Interviewer: Which surface of the target does this binder cover?

Designer: The target is YebG from Gammaproteobacteria, and the 93-residue minibinder lies across a helical stretch rich in acidic side chains and a neighbouring strand. All structures and outcomes here are computed predictions, untested by experiment.

Interviewer: The target sequence is: MSITPMWRVDRDGTMFADKKSAEAHDKMLELAENFGQLLESRFEMDEKLAENIGLLLSQNKETLLRALKGKPELLLTIDHAENSDEASETPDQPEKRTLAAV

The starting binder is: DLERLRRLYRRFLRRFNRKFAAVAQGDESLEEAVERLTRLFRRSLRQLRRRVKEIGDDDPDAQEILRKFRRKFIRRLEFIRSRRSRRVRRVVV

Here is the predicted structure of the unmutated complex.
């Protein structure tokens, strides 16, 4: 039996072979948590929605930094919806609400 | 009533976030941090429970706010502990 050293991120139990990857993941989760806490403190919103928005933003930190530095159109290249939850069939997306918003 | 409770809850979250940020930036011990946050939590929880009694102890939406507030506090404590126990084995580079 061999011993393979690993690095665990305590927040979600994710394991990495190297420390820097584990630290980066922990920092991403911390940022996501803080985004969610900000959103819930200022807006009436569902806890899961705040969590999902926080993750979207923190997972795309590099793109956000570039957008803030003067390329705001880069935000429109963030394709989280296809990565995040395969929402295409889940639901119950209300077509009617989309039309009402127009 | 329920809307006022939700606004009070969000106000307490903002206050709690400010205290949490101060704790995260400070050098105080884990015990001191937990003690300060617990005092804030208990004070805020008493005020929220008073409002829930005014609405009715059996209102499910009001009770959910109390459960959510407690859950957020527990998660904050776990965050502080994780930050203090996030031990990187010192990389000898």
């Amino acid at each position: 039996m061999s011993i393979t050293p690993m690095w665990r991120v305590d927040r979600d139990g994710t394991m990495f072979a190297d420390k820097k990857s584990a630290e980066a993941h922990d920092k991403m989760l911390e940022l996501a948590e803080n985004f969610g806490q900000l959103l819930e403190s200022r807006f009436e919103m569902d806890e899961k929605l705040a969590e999902n928005i926080g993750l979207l933003l923190s997972q795309n930190k590099e793109t956000l930094l570039r957008a803030l530095k003067g390329k705001p159109e880069l935000l429109l290249t963030i394709d989280h919806a296809e990565n995040s939850d395969e929402a295409s069939e889940t639901p119950d997306q209300p077509e009617k609400r989309t039309l009402a918003a127009v | 009533d329920l809307e006022r409770l939700r606004r009070l809850y969000r106000r307490f979250l903002r206050r709690f976030n400010r205290k949490f940020a101060a704790v995260a930036q400070g050098d105080e011990s884990l015990e001191e941090a937990v003690e300060r946050l617990t005092r804030l939590f208990r004070r805020s929880l008493r005020q929220l429970r008073r409002r829930v009694k005014e609405i009715g102890d059996d209102d499910p939406d009001a009770q959910e706010i109390l459960r959510k507030f407690r859950r957020k506090f527990i998660r904050r404590l776990e965050f502080i502990r994780s930050r203090r126990s996030r031990r990187v084995r010192r990389v000898v580079v």

Each round is compared with the best design so far, the reference. Would R76S hurt the binder's grip?

Designer: Yes, it is predicted to weaken binding. Arg76, in the binder's third helix, lies against target Gln37 and hydrogen-bonds to it. Serine is probably too short to do that, but the variant has no reliable pose to inspect.

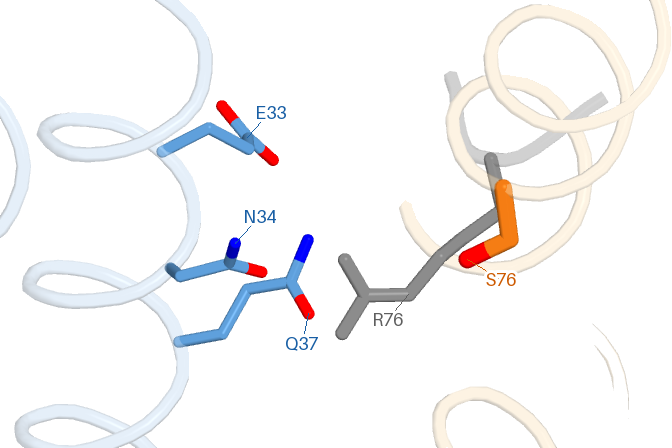
R76S near target Glu33, Asn34 and Gln37, with the old side chain gray, the new one orange and target residues blue. In every panel, a dashed line is a polar contact in that particular model; only those that persist from model to model count as bonds in the text.

Interviewer: Could S82Y cost the binder some grip?

Designer: No, the predicted grip tightens greatly, and this becomes the reference. Ser82, also in the third helix, only grazes target Arg11. Tyrosine rests against target Asp10, Arg11 and Asp26, hydrogen-bonding to Asp26 and the Arg11 backbone. Its ring seems to fill a gap while its hydroxyl suits the polar surroundings.

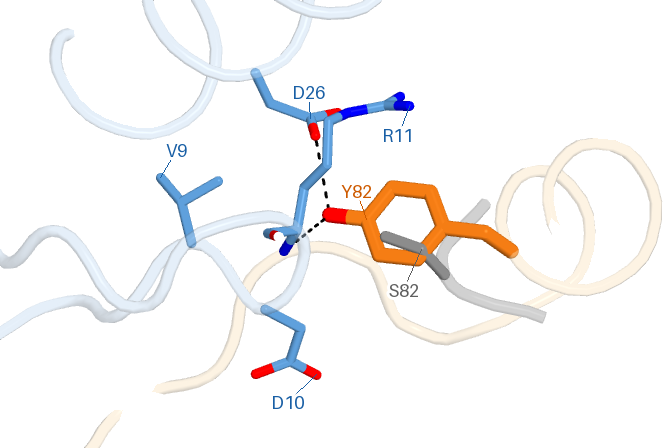
S82Y beside target Asp10, Arg11 and Asp26.

Interviewer: Where does K68D/R75Y stand relative to the reference?

Designer: Far behind in predicted binding. In the reference, binder Lys68 touches target Glu47, and binder Arg75 forms a salt bridge with target Glu33. The variant cannot be placed with confidence. Removing two positive charges and adding a negative one plausibly suits this acidic surface poorly.

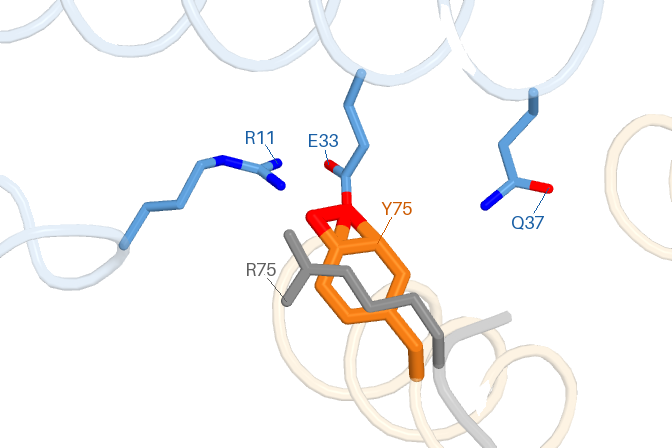
R75Y near target Arg11, Glu33 and Gln37.

Interviewer: Is binding enhanced by V88Y?

Designer: No, predicted binding is essentially unaltered, so valine stays. Val88, in the binder's strand, nestles against target Trp7, Val9, Ala22 and Glu23. Tyrosine keeps Trp7 and Glu23 and trades the others for Lys19 and Asp26, apparently an even exchange.

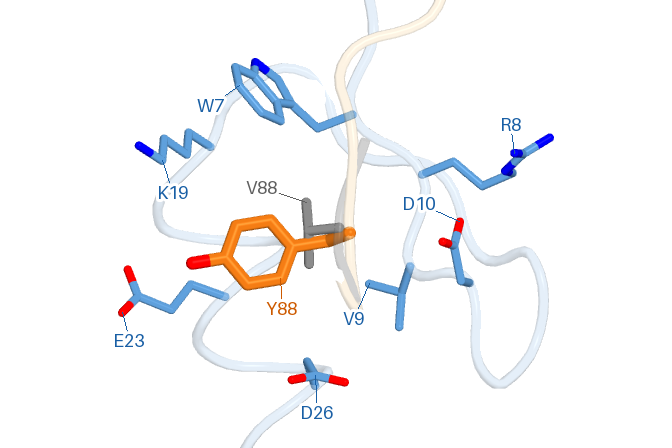
V88Y among target Trp7, Lys19, Glu23 and Asp26.

Interviewer: Should R90A/V93E go forward into affinity maturation?

Designer: No, it is predicted to undermine binding. In the binder's strand, position 90 still touches target Trp7 as alanine. Position 93 keeps target Met6 as glutamate but loses Thr4, including a backbone hydrogen bond. Glutamate favors strands less than valine does, so the end may fray, though neither substitution is isolated.

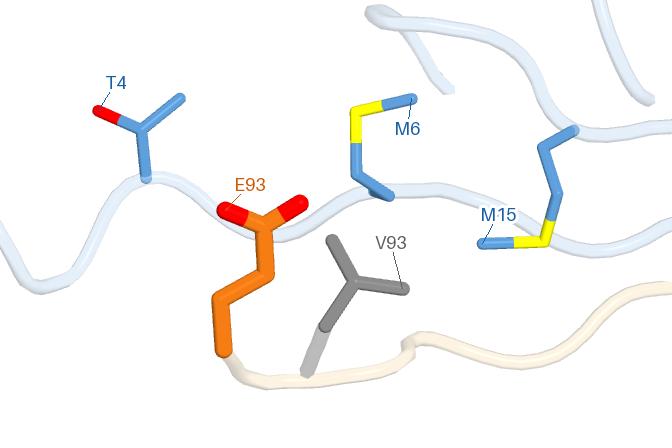
V93E near target Thr4, Met6 and Met15.

Interviewer: Would N17K/Y82H hurt the grip?

Designer: Yes, modelled binding weakens sharply, leaving no dependable pose. In the reference, Asn17 of the binder's first helix hydrogen-bonds to target Ser41 and the Gln37 backbone. Lysine may be too long there, and histidine may fall short of binder Tyr82's partners. Either could be responsible.

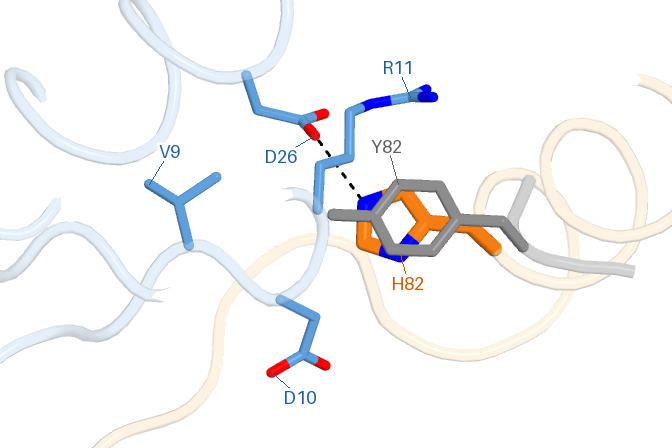
Y82H beside target Asp10, Arg11 and Asp26.

Interviewer: Could Y9K/F20Y cost some grip?

Designer: No, the predicted grip tightens, and both substitutions join the reference. In the binder's first helix, Tyr9 has no lasting target contact, whereas lysine forms a salt bridge with target Glu44 as binder Arg6 gives up its own. Binder position 20 just brushes target Asn34 with either ring. The new charge pair may help, but the credit cannot be divided.

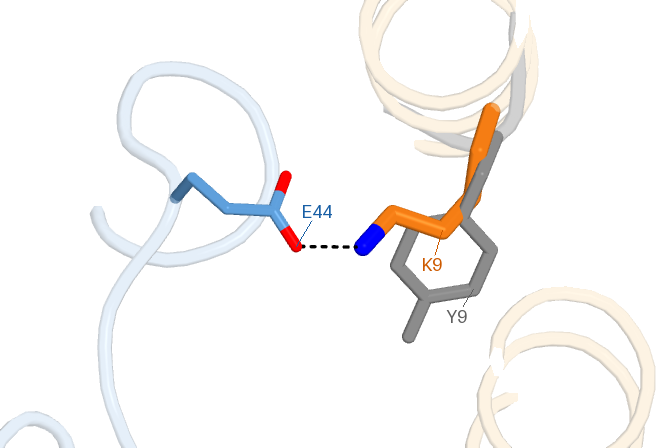
Y9K beside target Glu44.

Interviewer: Where does K72F/V88N stand?

Designer: Far behind the reference, by prediction. Binder Lys72 forms salt bridges with target Glu40 and Glu47, while phenylalanine merely leans on Gln37 and Glu40. Binder Asn88 retains only target Ala22 from valine's contacts. Lost charge pairing and lost nonpolar packing could both contribute.

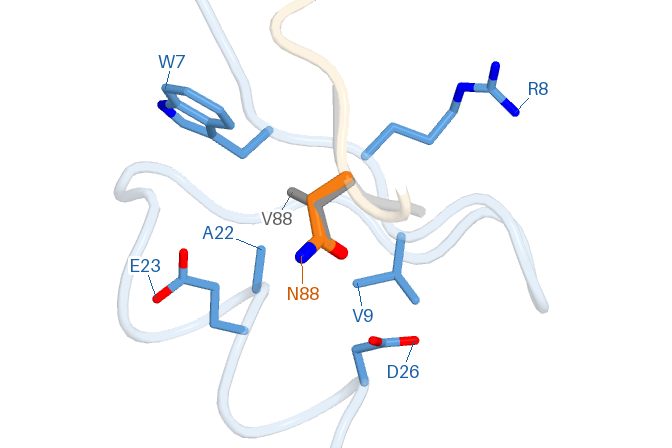
V88N near target Trp7, Val9, Ala22 and Glu23.

Interviewer: Does R87Y/V88N enhance binding?

Designer: No, predicted binding is diminished. Arg87, in the loop before the binder's strand, pairs with target Asp26 and Glu30 and makes a backbone hydrogen bond with Asp10. Tyrosine instead lies against target Trp7, Lys19, Ala22 and Glu23, largely binder Val88's former place, while Asn88 bonds to target Arg8 and Asp10. The segment seems to shift, and binder Tyr82 loses both hydrogen bonds.

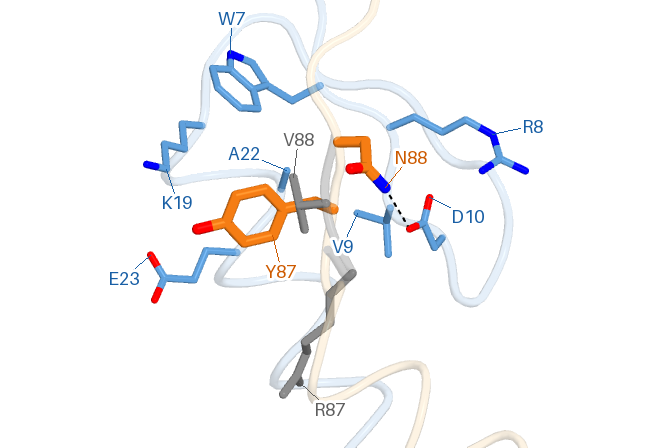
R87Y/V88N with target Trp7, Arg8, Asp10, Lys19, Ala22 and Glu23.

Interviewer: Should L13F/N17S be carried forward?

Designer: No, it is expected to undermine binding severely. At binder position 13, phenylalanine extends leucine's contact with target Ser41 to Gln37 and Glu40. But binder Ser17 loses asparagine's hydrogen bond to the target's Gln37 backbone, and binder Lys72 parts from target Glu47. The larger ring may disturb how the helices sit.

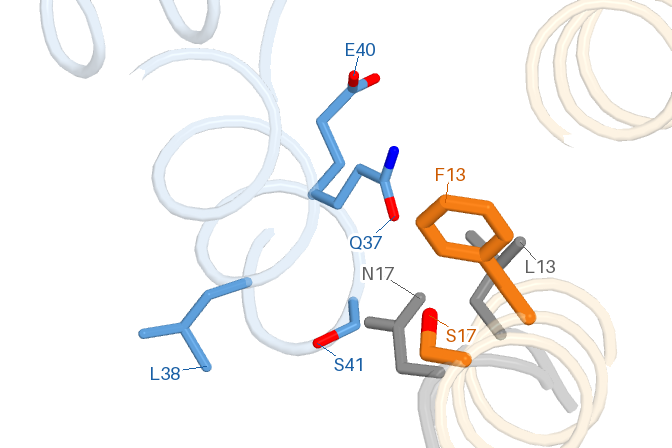
L13F/N17S beside target Gln37, Leu38, Glu40 and Ser41.

Interviewer: Would Y82S hurt the binder's hold?

Designer: Yes, it is predicted to weaken binding. Restoring serine removes the binder's packing at this position against target Asp10, Arg11 and Asp26, along with both hydrogen bonds, leaving a faint touch on Arg11. This single reversal supports the tyrosine's contribution in the current reference too.

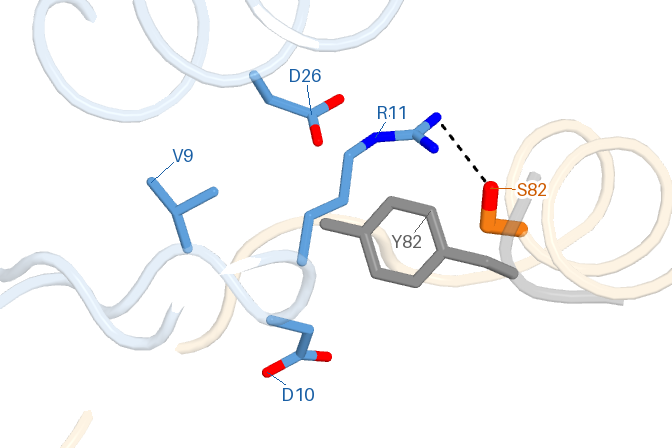
Y82S beside target Asp10, Arg11 and Asp26.

Interviewer: Could R75E/V88Q cost the binder some grip?

Designer: Yes, the modelled grip loosens. Reversing the charge at binder position 75 breaks the salt bridge with target Glu33 and may introduce repulsion. Binder Gln88 keeps target Val9, Ala22 and Glu23 and hydrogen-bonds to Asp26, but loses Trp7. The added bond apparently cannot offset these losses.

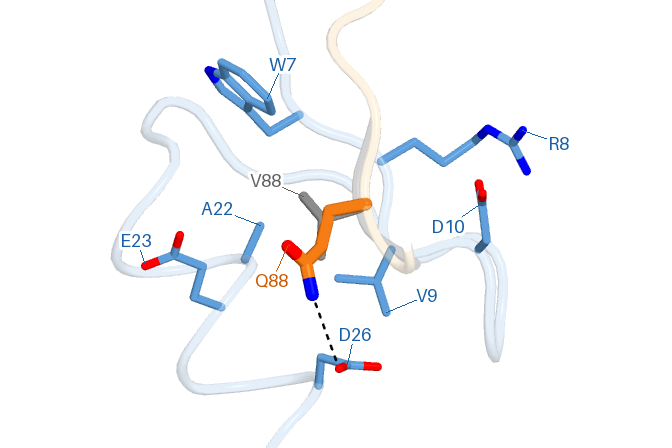
V88Q among target Trp7, Val9, Ala22, Glu23 and Asp26.

Interviewer: Where does R76I/V88D stand relative to the reference?

Designer: Far behind in predicted binding. Binder Arg76 here hydrogen-bonds to target Asn34 and rests on Gln37, which isoleucine hardly reaches. Binder Asp88 gives up valine's packing and only skims target Trp7 and Lys19. A carboxylate is probably unwelcome on a partly nonpolar patch bordered by target Glu23 and Asp26. Binder Lys72 also loses its salt bridge with target Glu47, and binder Tyr82 its hydrogen bond to the target's Arg11 backbone.

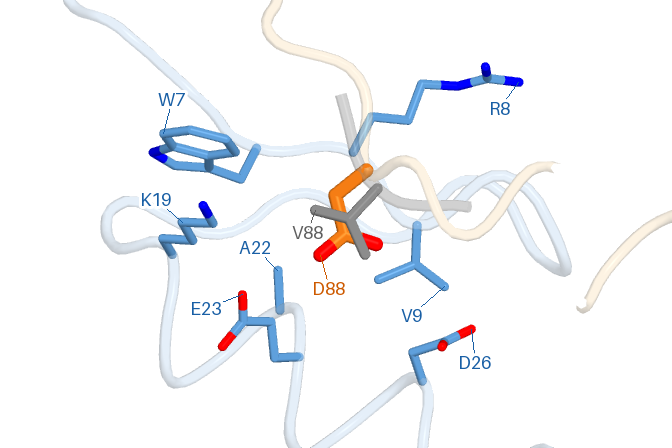
V88D near target Trp7, Lys19, Glu23 and Asp26.

Interviewer: Is binding enhanced by Y82L/V88T?

Designer: No, it is diminished in the prediction. Binder Leu82 touches only target Arg11 and has no hydroxyl to replace tyrosine's. Binder Thr88, though shaped like valine, keeps just target Val9 and Ala22, losing Trp7, Glu23 and Asp26. Both sites lose contact, so both may contribute.

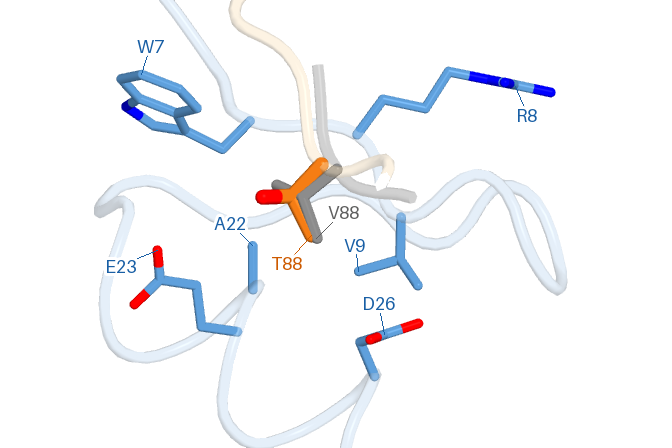
V88T near target Trp7, Val9 and Ala22.

Interviewer: Should V88N/R90E go into affinity maturation?

Designer: No, it is predicted to undermine binding badly. Binder Asn88 only grazes the patch that valine occupies. Binder Arg90 lies against target Pro5 and Trp7, whereas glutamate keeps Pro5 alone. Binder Arg87 also loses its salt bridge with target Glu30, suggesting that the whole segment sits less snugly.

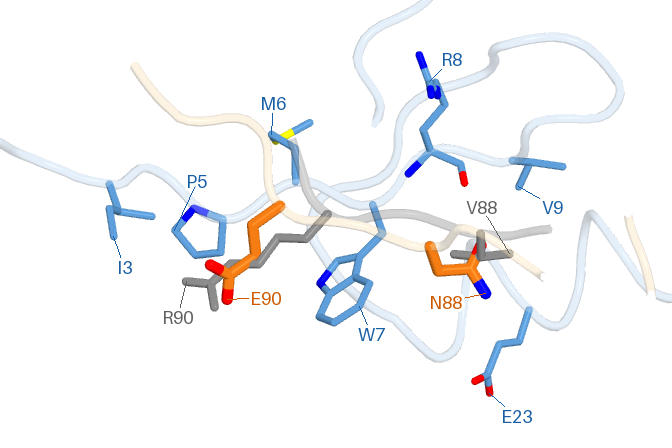
V88N/R90E along target Pro5, Trp7, Arg8 and Val9.

Interviewer: Would R75K/R87N hurt the grip?

Designer: Yes, computed binding drops steeply. Binder Lys75 preserves the salt bridge with target Glu33. Binder Asn87 keeps the backbone bond to target Asp10 and hydrogen-bonds to Asp26, but lacks arginine's salt bridges with Asp26 and Glu30. Binder Tyr82 also loses both hydrogen bonds. The visible losses cluster around position 87, though the pair does not isolate it.

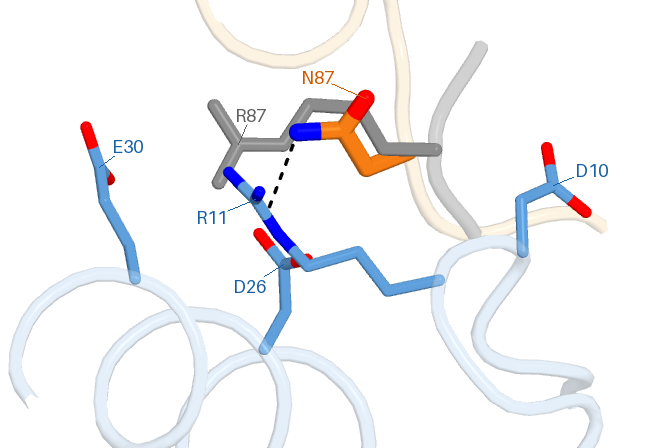
R87N beside target Asp10, Arg11, Asp26 and Glu30.

Interviewer: Could R76S/F79M cost some grip?

Designer: No, the predicted grip tightens, making this the reference. Binder Ser76 gives up arginine's contacts with target Asn34 and Gln37. Binder Phe79 lies against target Arg11 and Glu30, whereas methionine settles on Glu33 and Gln37. Binder Asn17 and Lys72 gain contacts with target Gln37, although Lys72 loses Glu47. Since R76S alone fares worse in the starting design, its effect seems to depend on context, perhaps with flexible methionine using the space arginine leaves.

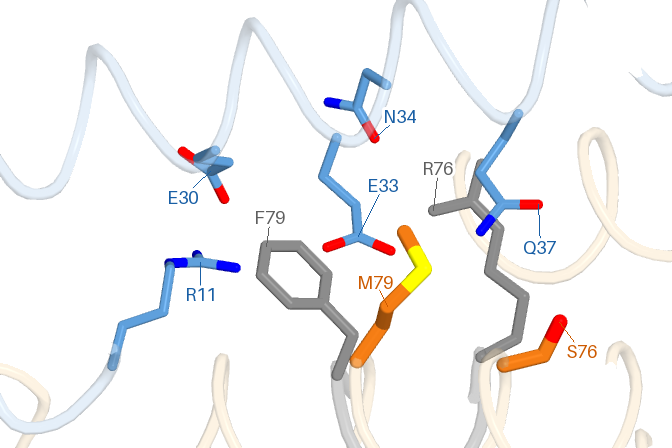
R76S/F79M near target Arg11, Glu30, Glu33, Asn34 and Gln37.

Interviewer: Where does R83Y stand?

Designer: Behind the reference in predicted binding. Arg83, in the binder's third helix, forms a salt bridge with target Glu30. Tyrosine rests against that glutamate and hydrogen-bonds to target Arg11, but the charge pair appears to be worth more.

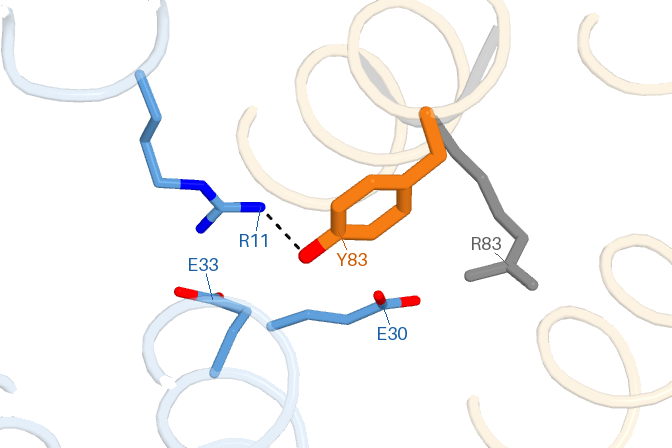
R83Y near target Arg11, Glu30 and Glu33.

Interviewer: Which design is best overall?

Designer: The one carrying Y9K/F20Y/R76S/F79M/S82Y, which is predicted to bind far better than the start, with a confidently modelled interface. Its sequence is: DLERLRRLKRRFLRRFNRKYAAVAQGDESLEEAVERLTRLFRRSLRQLRRRVKEIGDDDPDAQEILRKFRRKFIRSLEMIRYRRSRRVRRVVV

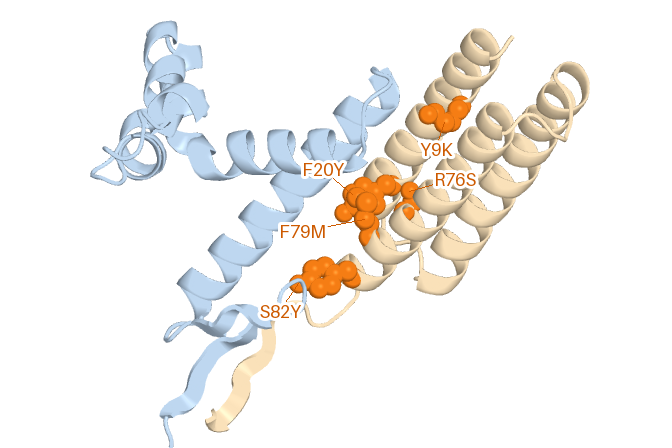
The final complex, with the target pale blue, the binder pale orange and side chains that differ from the start as orange spheres.

Interviewer: What does this target want from a binder?

Designer: The predictions most clearly favor tyrosine at binder position 82, packing and hydrogen-bonding among target Asp10, Arg11 and Asp26. They also favor positive side chains facing the target's acids: binder Arg83 at Glu30 and, judging from paired substitutions, Arg87 at Asp26 and Glu30, Arg75 at Glu33, Lys72 at Glu40 and Lys9 at Glu44.

Along the binder's strand, they favor intact backbone pairing out to Val93 and a hydrophobic side chain at position 88 against target Trp7, with valine and tyrosine about equal. Around target Gln37 and Ser41, they favor binder Leu13 and Asn17, with Met79 and Ser76 taken together.

They argue against removing or reversing those positive charges, shrinking Tyr82, or assuming that a larger ring will help. Every variant with asparagine, glutamine, threonine or aspartate at binder position 88 is also predicted to bind worse, although each carries a second substitution.